# Fitting a minibinder to an SRPBCC domain

The target was an SRPBCC domain-containing protein from Nocardioides pantholopis. Its site combined acidic residues on strands, loops and helices with several arginines and aromatic rings.

Target sequence: MDHVRDTIDREVYVDAAPATVWQVITRPEHVRRWFGDDATFVAEPGAEGTVGWDAHGEYPLRVELVEPTTRFAFRWIRRTGVDLRECSTLVEFELVPEGRGTRLRVTESGFASLPWPPEERTGHAEENAAGWQRELEELVAYVATLPAEPGSGPGSA

Starting binder, 74 residues: MSERERRRRLFEELYEELSEEEKEELRRVYERYGPRKAIRSMRVKGRELTEEQVDILSGRSPDDAEIAREVLEQ

Co-folded model of the target and the binder:
């Protein structure tokens, strides 16, 4: 019995204010520290960009939603040379203040609609689900290396 | 021993400390994403890597790249 999961849904607590987490998910120089090896994009709706890893080069993305400090979304696919309107999944981040930190939720959806055979759609969803688990752990670890607010100076670990 | 042999031993020491599940995860991440992602993933899970182990996994030289591949496929 093979059914393709359409949606991945993960969340994590990040011990940093929403504004800090916002920068971490929307600035390519930060994204390159937890999500991809390379990232080029502008956080503006409609902007096109790329994200990539050493093994496979760069993949297209298109920013869909930017609501500062609360929501960020983009479409992308780990395949080159495709039209994202025809072949992509939607990644959505939601940031909610929690205590002195942030509850960060990510969903990725649209796997069941990819124009691929069922076994390929399933494998892609499984790989991305494992990927989000790793990416969120790396995000939390990366944020822990950032200087504490209100900016203690250059020597902060 | 040769420098290549010494570097292989350094990387094997790291690899041999991993559980079978961790070895499978490292091989999968390395093959699917490449060395930088593999390094980040290991560090996040609490593995300490020396600079030389990082260089080997990264394939800083052709010998290092071959060492990493050989060890990961054992």
């Amino acid at each position: 019995m093979d059914h393709v999961r359409d949606t991945i849904d993960r969340e994590v607590y990040v011990d940093a204010a929403p504004a800090t987490v916002w920068q971490v998910i929307t600035r390519p120089e930060h994204v390159r520290r937890w999500f991809g090896d390379d990232a080029t994009f502008v956080a503006e709706p409609g902007a096109e960009g790329t994200v990539g890893w050493d093994a496979h080069g760069e993949y297209p993305l298109r920013v869909e939603l930017v609501e500062p400090t609360t929501r960020f979304a983009f479409r992308w696919i780990r395949r080159t040379g495709v039209d994202l309107r025809e072949c992509s999944t939607l990644v959505e981040f939601e940031l909610v203040p929690e205590g002195r930190g942030t509850r960060l939720r990510v969903t990725e959806s649209g796997f069941a609609s990819l124009p691929w055979p069922p076994e390929e759609r399933t494998g892609h969803a499984e790989e991305n689900a494992a990927g989000w688990q790793r990416e969120l752990e790396e995000l939390v670890a990366y944020v822990a290396t950032l200087p504490a607010e209100p900016g203690s100076g250059p020597g902060s670990a | 021993m040769s420098e290549r042999e010494r570097r292989r031993r350094l990387f094997e020491e790291l690899y041999e400390e991993l559980s079978e599940e961790e070895k499978e995860e490292l091989r999968r991440v390395y093959e699917r994403y490449g060395p930088r992602k593999a390094i980040r993933s290991m560090r996040v899970k609490g593995r300490e890597l020396t600079e030389e182990q990082v260089d080997i996994l990264s394939g800083r030289s052709p010998d290092d790249a071959e060492i990493a591949r050989e060890v990961l496929e054992q």

All structures here were predicted, and each verdict on binding was computed from them rather than measured. Every edit was made to the binder's baseline, the best design up to that point.

## The acidic patch and its flanks

The first design was Val29Lys/Arg36Tyr. Val29, on binder helix 2, had rested against target Arg134, while Arg36, on helix 3, had formed salt bridges with target Asp38 and Asp54. The pair was predicted to be harmful, and no reliable pose emerged. Losing the bridges or placing lysine beside an arginine could each have been responsible.

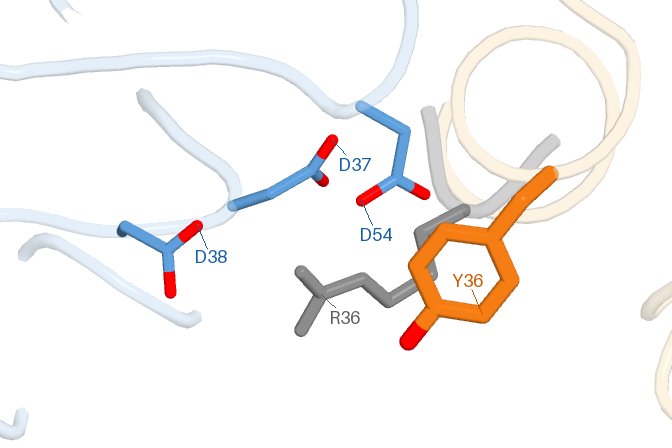
Arg36Tyr overlaid on the earlier pose near target Asp37, Asp38 and Asp54, with the old side chain gray, the new one orange and target residues blue. Only one of the repeated predictions is pictured each time, with dashes for its possible hydrogen bonds; the text follows the consensus of the predictions, so the two can differ.

Val44Ser replaced a helix 3 valine that lay against target Glu137 and Glu138. It was predicted to be harmless, ranking about level, and the baseline stayed. Serine still touched Glu138, suggesting that this polar spot did not need a hydrophobic group.

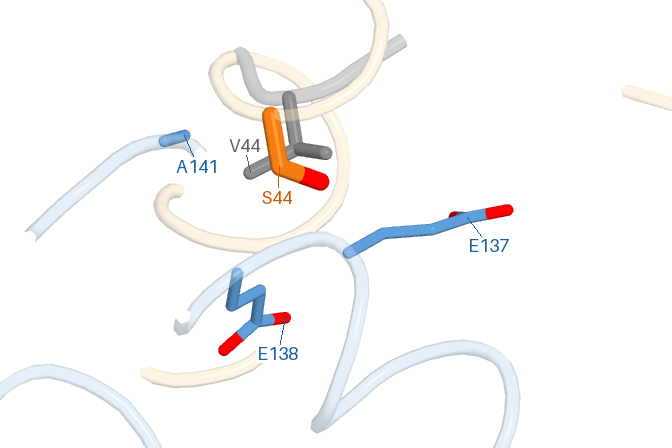
Val44Ser beside target Glu137, Glu138 and Ala141.

Arg36Lys/Arg40Gln changed two helix 3 arginines, the first paired with target Asp38 and Asp54, the second with target Asp37 and Glu138. The design ranked worse and could not be placed with confidence. Lysine keeps the charge but offers fewer hydrogen bonds, and glutamine is neutral, so either may have fitted the carboxylates less well.

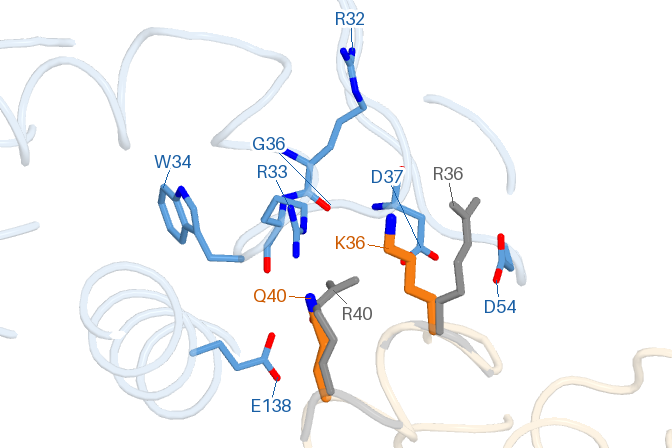
Arg36Lys/Arg40Gln overlaid on the earlier pose near target Asp37, Asp54 and Glu138.

In Gly34Phe/Ser41Val, the original loop glycine had grazed target Asp54 and Ala55, and the helix 3 serine had grazed target Arg134 and Glu138. The predicted effect was negative, with the pose left uncertain. A ring may have strained the turn, or valine may have crowded its polar neighbours.

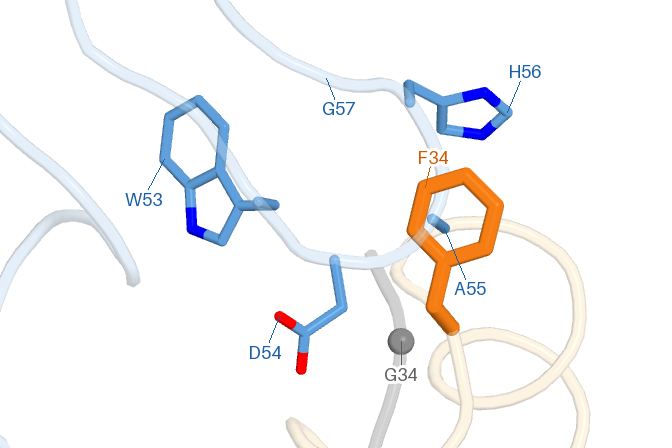
Gly34Phe overlaid on the earlier pose near target Trp53, Asp54, Ala55 and His56.

## Along the target's helices

Val44Ser/Arg60Asn again replaced the valine on target Glu137 and Glu138, along with a loop arginine that had no consistent partner. This design ranked better and became the baseline.

Ser44 touched both glutamates, and Asn60 hydrogen-bonded to target Arg33. Binder Lys37 and Arg43 gained hydrogen bonds to the target backbone, and binder Val54 met target Thr145, although binder Arg40 lost its bridge to Glu138. Since Val44Ser alone had been neutral, the gain probably depended on Arg60Asn, perhaps through removing a positive charge near target Arg33.

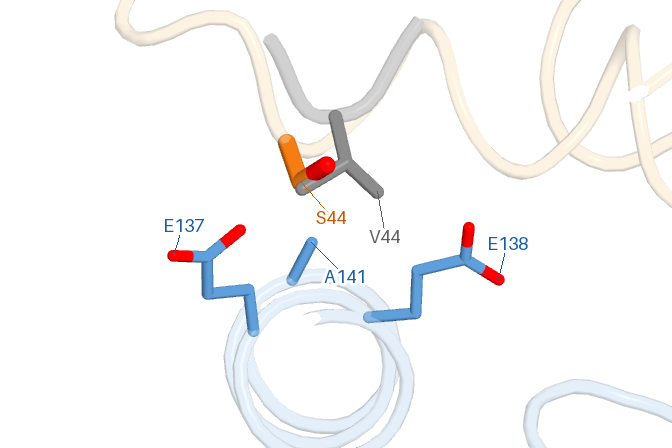
Val44Ser with target Glu137, Glu138 and Ala141.

Ile39Leu/Arg43Leu altered helix 3 twice. Ile39 had made no lasting target contact, whereas Arg43 had bonded to the backbone of target Arg33 and leaned on target Tyr142. The pair was predicted to boost binding, and both edits were carried forward.

Leu39 stayed off the target, and Leu43 only brushed target Ala141. Several hydrogen bonds disappeared, but binder Arg40 recovered its bridge to target Glu138. The helix may have settled more favourably, though neither edit could be credited separately.

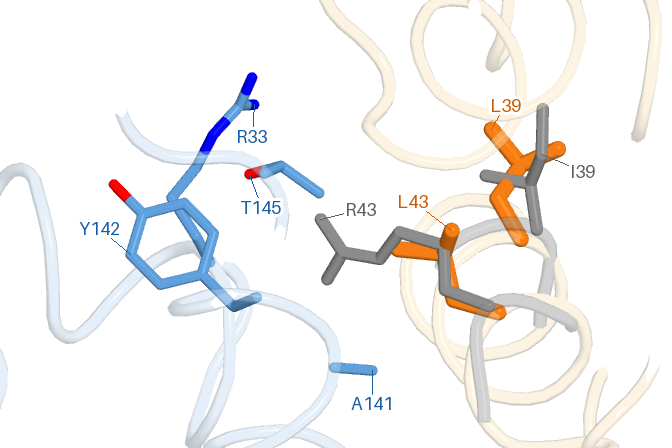
Ile39Leu/Arg43Leu with target Arg33, Ala141, Tyr142 and Thr145.

Arg40Val exchanged the side chain that lay on target Arg33 and bridged target Asp37 and Glu138. By the model, the design was less likely to bind. Valine scarcely reached Arg33 and Glu138, and new hydrogen bonds from binder Lys37 did not compensate. The position apparently needed arginine's length, charge or both.

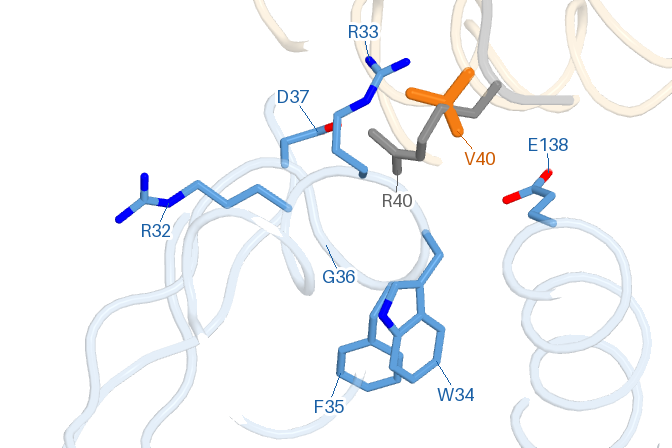
Arg40Val among target Arg33, Trp34, Asp37 and Glu138.

## Around the turn between helices 2 and 3

Val29Leu lengthened a helix 2 residue that, in this baseline, had no regular contact with the target. The predicted effect was strongly positive, and the design became the new baseline. Leucine lightly touched target Arg134, and binder Arg40 gained packing against target Trp34. Leucine's preference for helices may have steadied the binder, but these modest contact changes did not explain so large a gain.

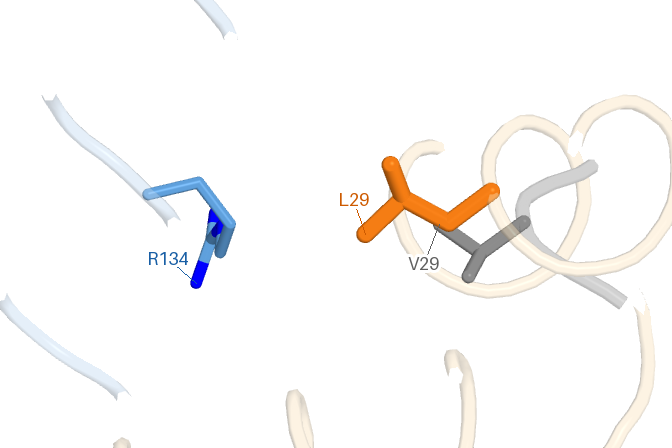
Val29Leu next to target Arg134.

Tyr33Phe removed the hydroxyl from a helix 2 residue whose ring sat on target Trp53 and whose backbone bonded to that of target Asp54 and Ala55. The design ranked far worse. Phenylalanine kept those contacts and added target His56, while binder Arg32 came near the like charge of target Arg134. The hydroxyl seemed to matter, though no lost contact showed why.

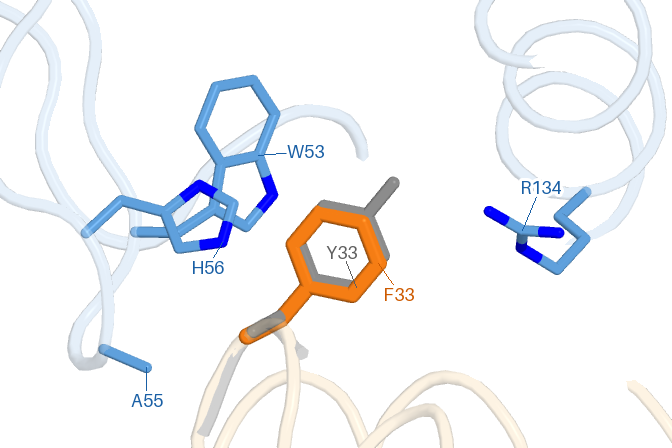
Tyr33Phe with target Trp53, Ala55, His56 and Arg134.

Arg40Leu replaced an arginine that now lay across target Arg33, Trp34 and Gly36 while bridging Asp37 and Glu138. It was predicted to diminish binding sharply, and no dependable pose was found. As with valine, a hydrocarbon side chain could not form the salt bridges, the likely cause of both losses.

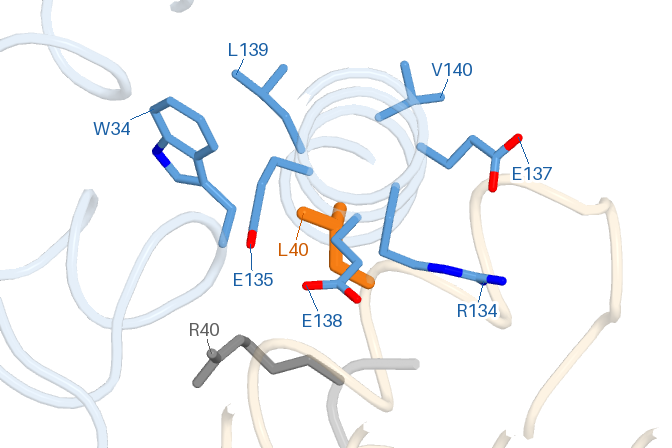
Arg40Leu overlaid on the earlier pose near target Trp34, Arg134, Glu135 and Glu138.

Tyr33Trp put a larger ring in place of the tyrosine resting on target Trp53. This edit was predicted to be very harmful. Tryptophan preserved the Trp53 contact and backbone bonds and also reached target His56 and Arg78. Both replacement rings thus touched more and fared worse, suggesting a specific need for tyrosine's shape and hydroxyl.

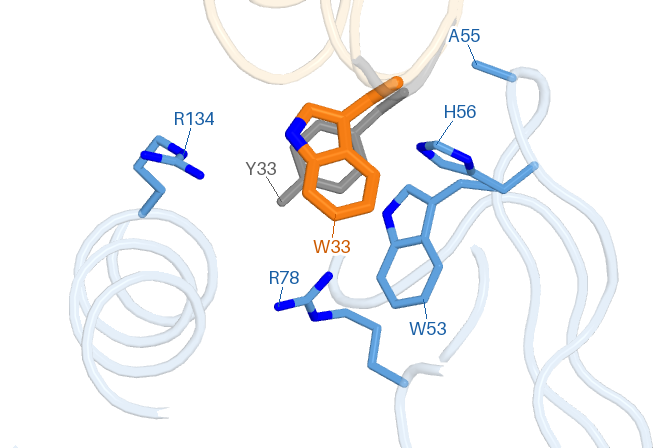
Tyr33Trp with target Trp53, His56, Arg78 and Arg134.

Pro35Leu changed the proline at the start of helix 3, which had pressed against target Asp54. The model judged the design much less likely to bind and gave it no clear placement. Proline suits the first turn of a helix, and its rigidity may have held the neighbouring contact residues in position.

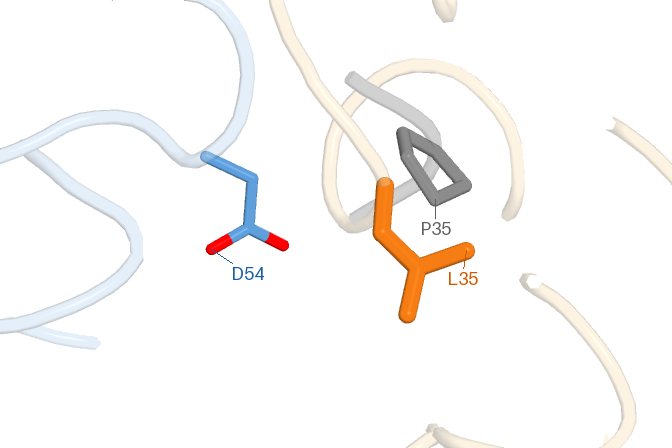
Pro35Leu beside target Asp54.

## Charged positions and their neighbours

Arg32Val/Lys37Tyr replaced two basic residues. Arg32, on helix 2, had bridged target Glu127 and made a backbone hydrogen bond to target His56, while sitting near target Arg78. Lys37, on helix 3, had paired with target Glu138. The predicted effect was strongly negative, with no trustworthy pose. Losing either salt bridge might have outweighed any relief from repulsion by Arg78.

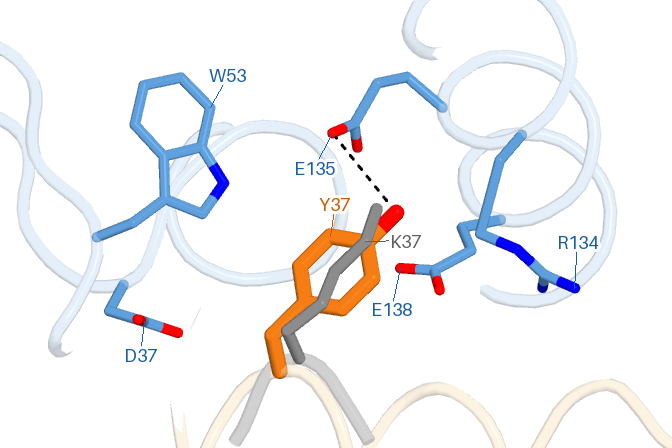
Lys37Tyr near target Asp37, Arg134, Glu135 and Glu138.

Glu25Arg/Arg36Asp reversed two charges. Glu25, on helix 2, had just reached target Arg134, and Arg36 had bridged target Asp38 and Asp54 and bonded to the backbone of Asp37. The design ranked much worse, and its pose was unresolved. Each new side chain would have faced its own kind of charge, so repulsion at either spot was plausible.

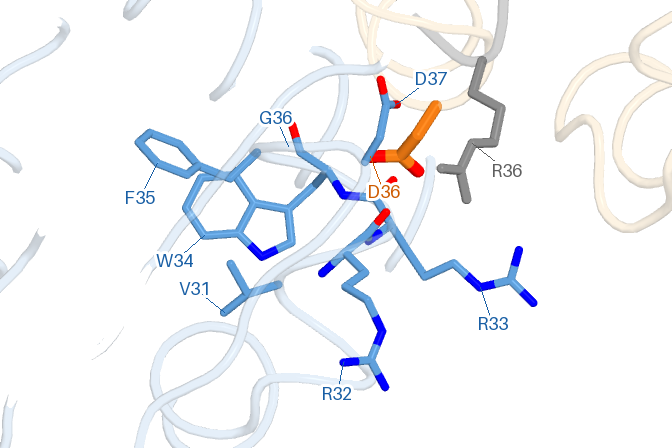
Arg36Asp overlaid on the earlier pose near target Phe35, Gly36 and Asp37.

Arg36Tyr/Ser41Trp substituted rings for the arginine among the target's aspartates and the serine skimming target Glu138. Together they were predicted to weaken binding greatly, and no convincing pose remained. Lost salt bridges or crowding by tryptophan could have explained this. Every design that replaced Arg36 had fared worse, but each also carried a second edit.

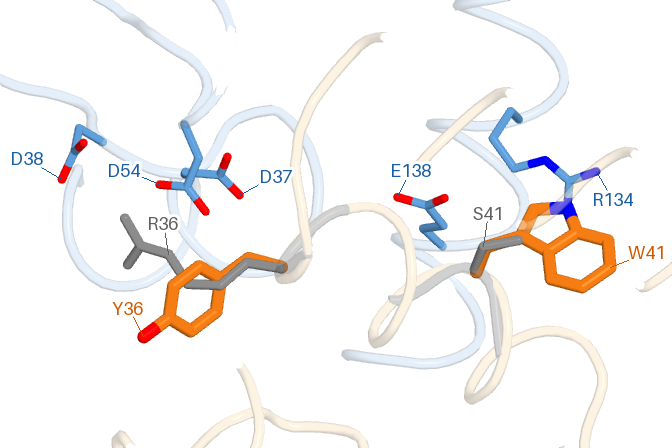
Arg36Tyr/Ser41Trp overlaid on the earlier pose near target Asp38, Asp54, Arg134 and Glu138.

Leu43Arg/Ser61Asp changed a leucine in light contact with target Ala141 and Thr145, and a loop serine with no steady partner. The pair was predicted to be highly harmful. Arg43 regained its contacts with target Arg33 and Tyr142, Asp61 found no partner, and binder Ser58 lost its backbone hydrogen bond to target Arg33. The result was consistent with a preference for leucine at position 43, although Asp61 might instead have disturbed the loop.

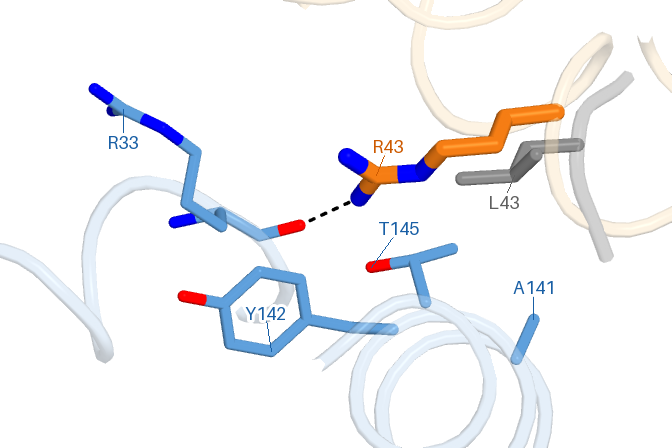
Leu43Arg with target Arg33, Ala141, Tyr142 and Thr145.

## What this target wants

The best design carried Val29Leu/Ile39Leu/Arg43Leu/Val44Ser/Arg60Asn. It ranked far better than the start, and its interface was predicted with confidence.

Final binder: MSERERRRRLFEELYEELSEEEKEELRRLYERYGPRKALRSMLSKGRELTEEQVDILSGNSPDDAEIAREVLEQ

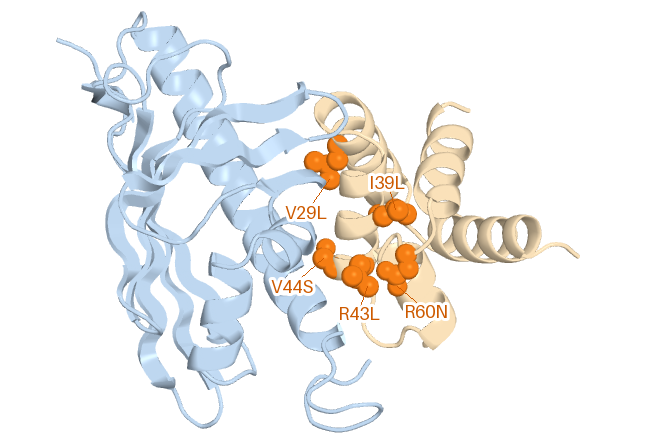
The whole final complex, with the target pale blue, the binder pale orange and side chains that differ from the start as orange spheres.

The predictions favoured long, basic binder side chains facing the target's acids. The clearest case was Arg40, between target Asp37 and Glu138. Paired edits also supported keeping Arg36 against target Asp38 and Asp54, Lys37 against target Glu138, and Arg32 against target Glu127.

Around the binder's turn, they favoured Tyr33 on target Trp53, Pro35 on target Asp54, and Leu29 near target Arg134. At the edges, serine sufficed at binder position 44, while Asn60 and the Leu39/Leu43 pair were favoured in the combinations tried.

The changes to avoid, by these predictions, were removing or reversing the positive charges over the acidic patch, swapping Tyr33 for another ring, and replacing Pro35 with leucine. Added bulk at binder positions 34 and 41 was also suspect, though never tested alone.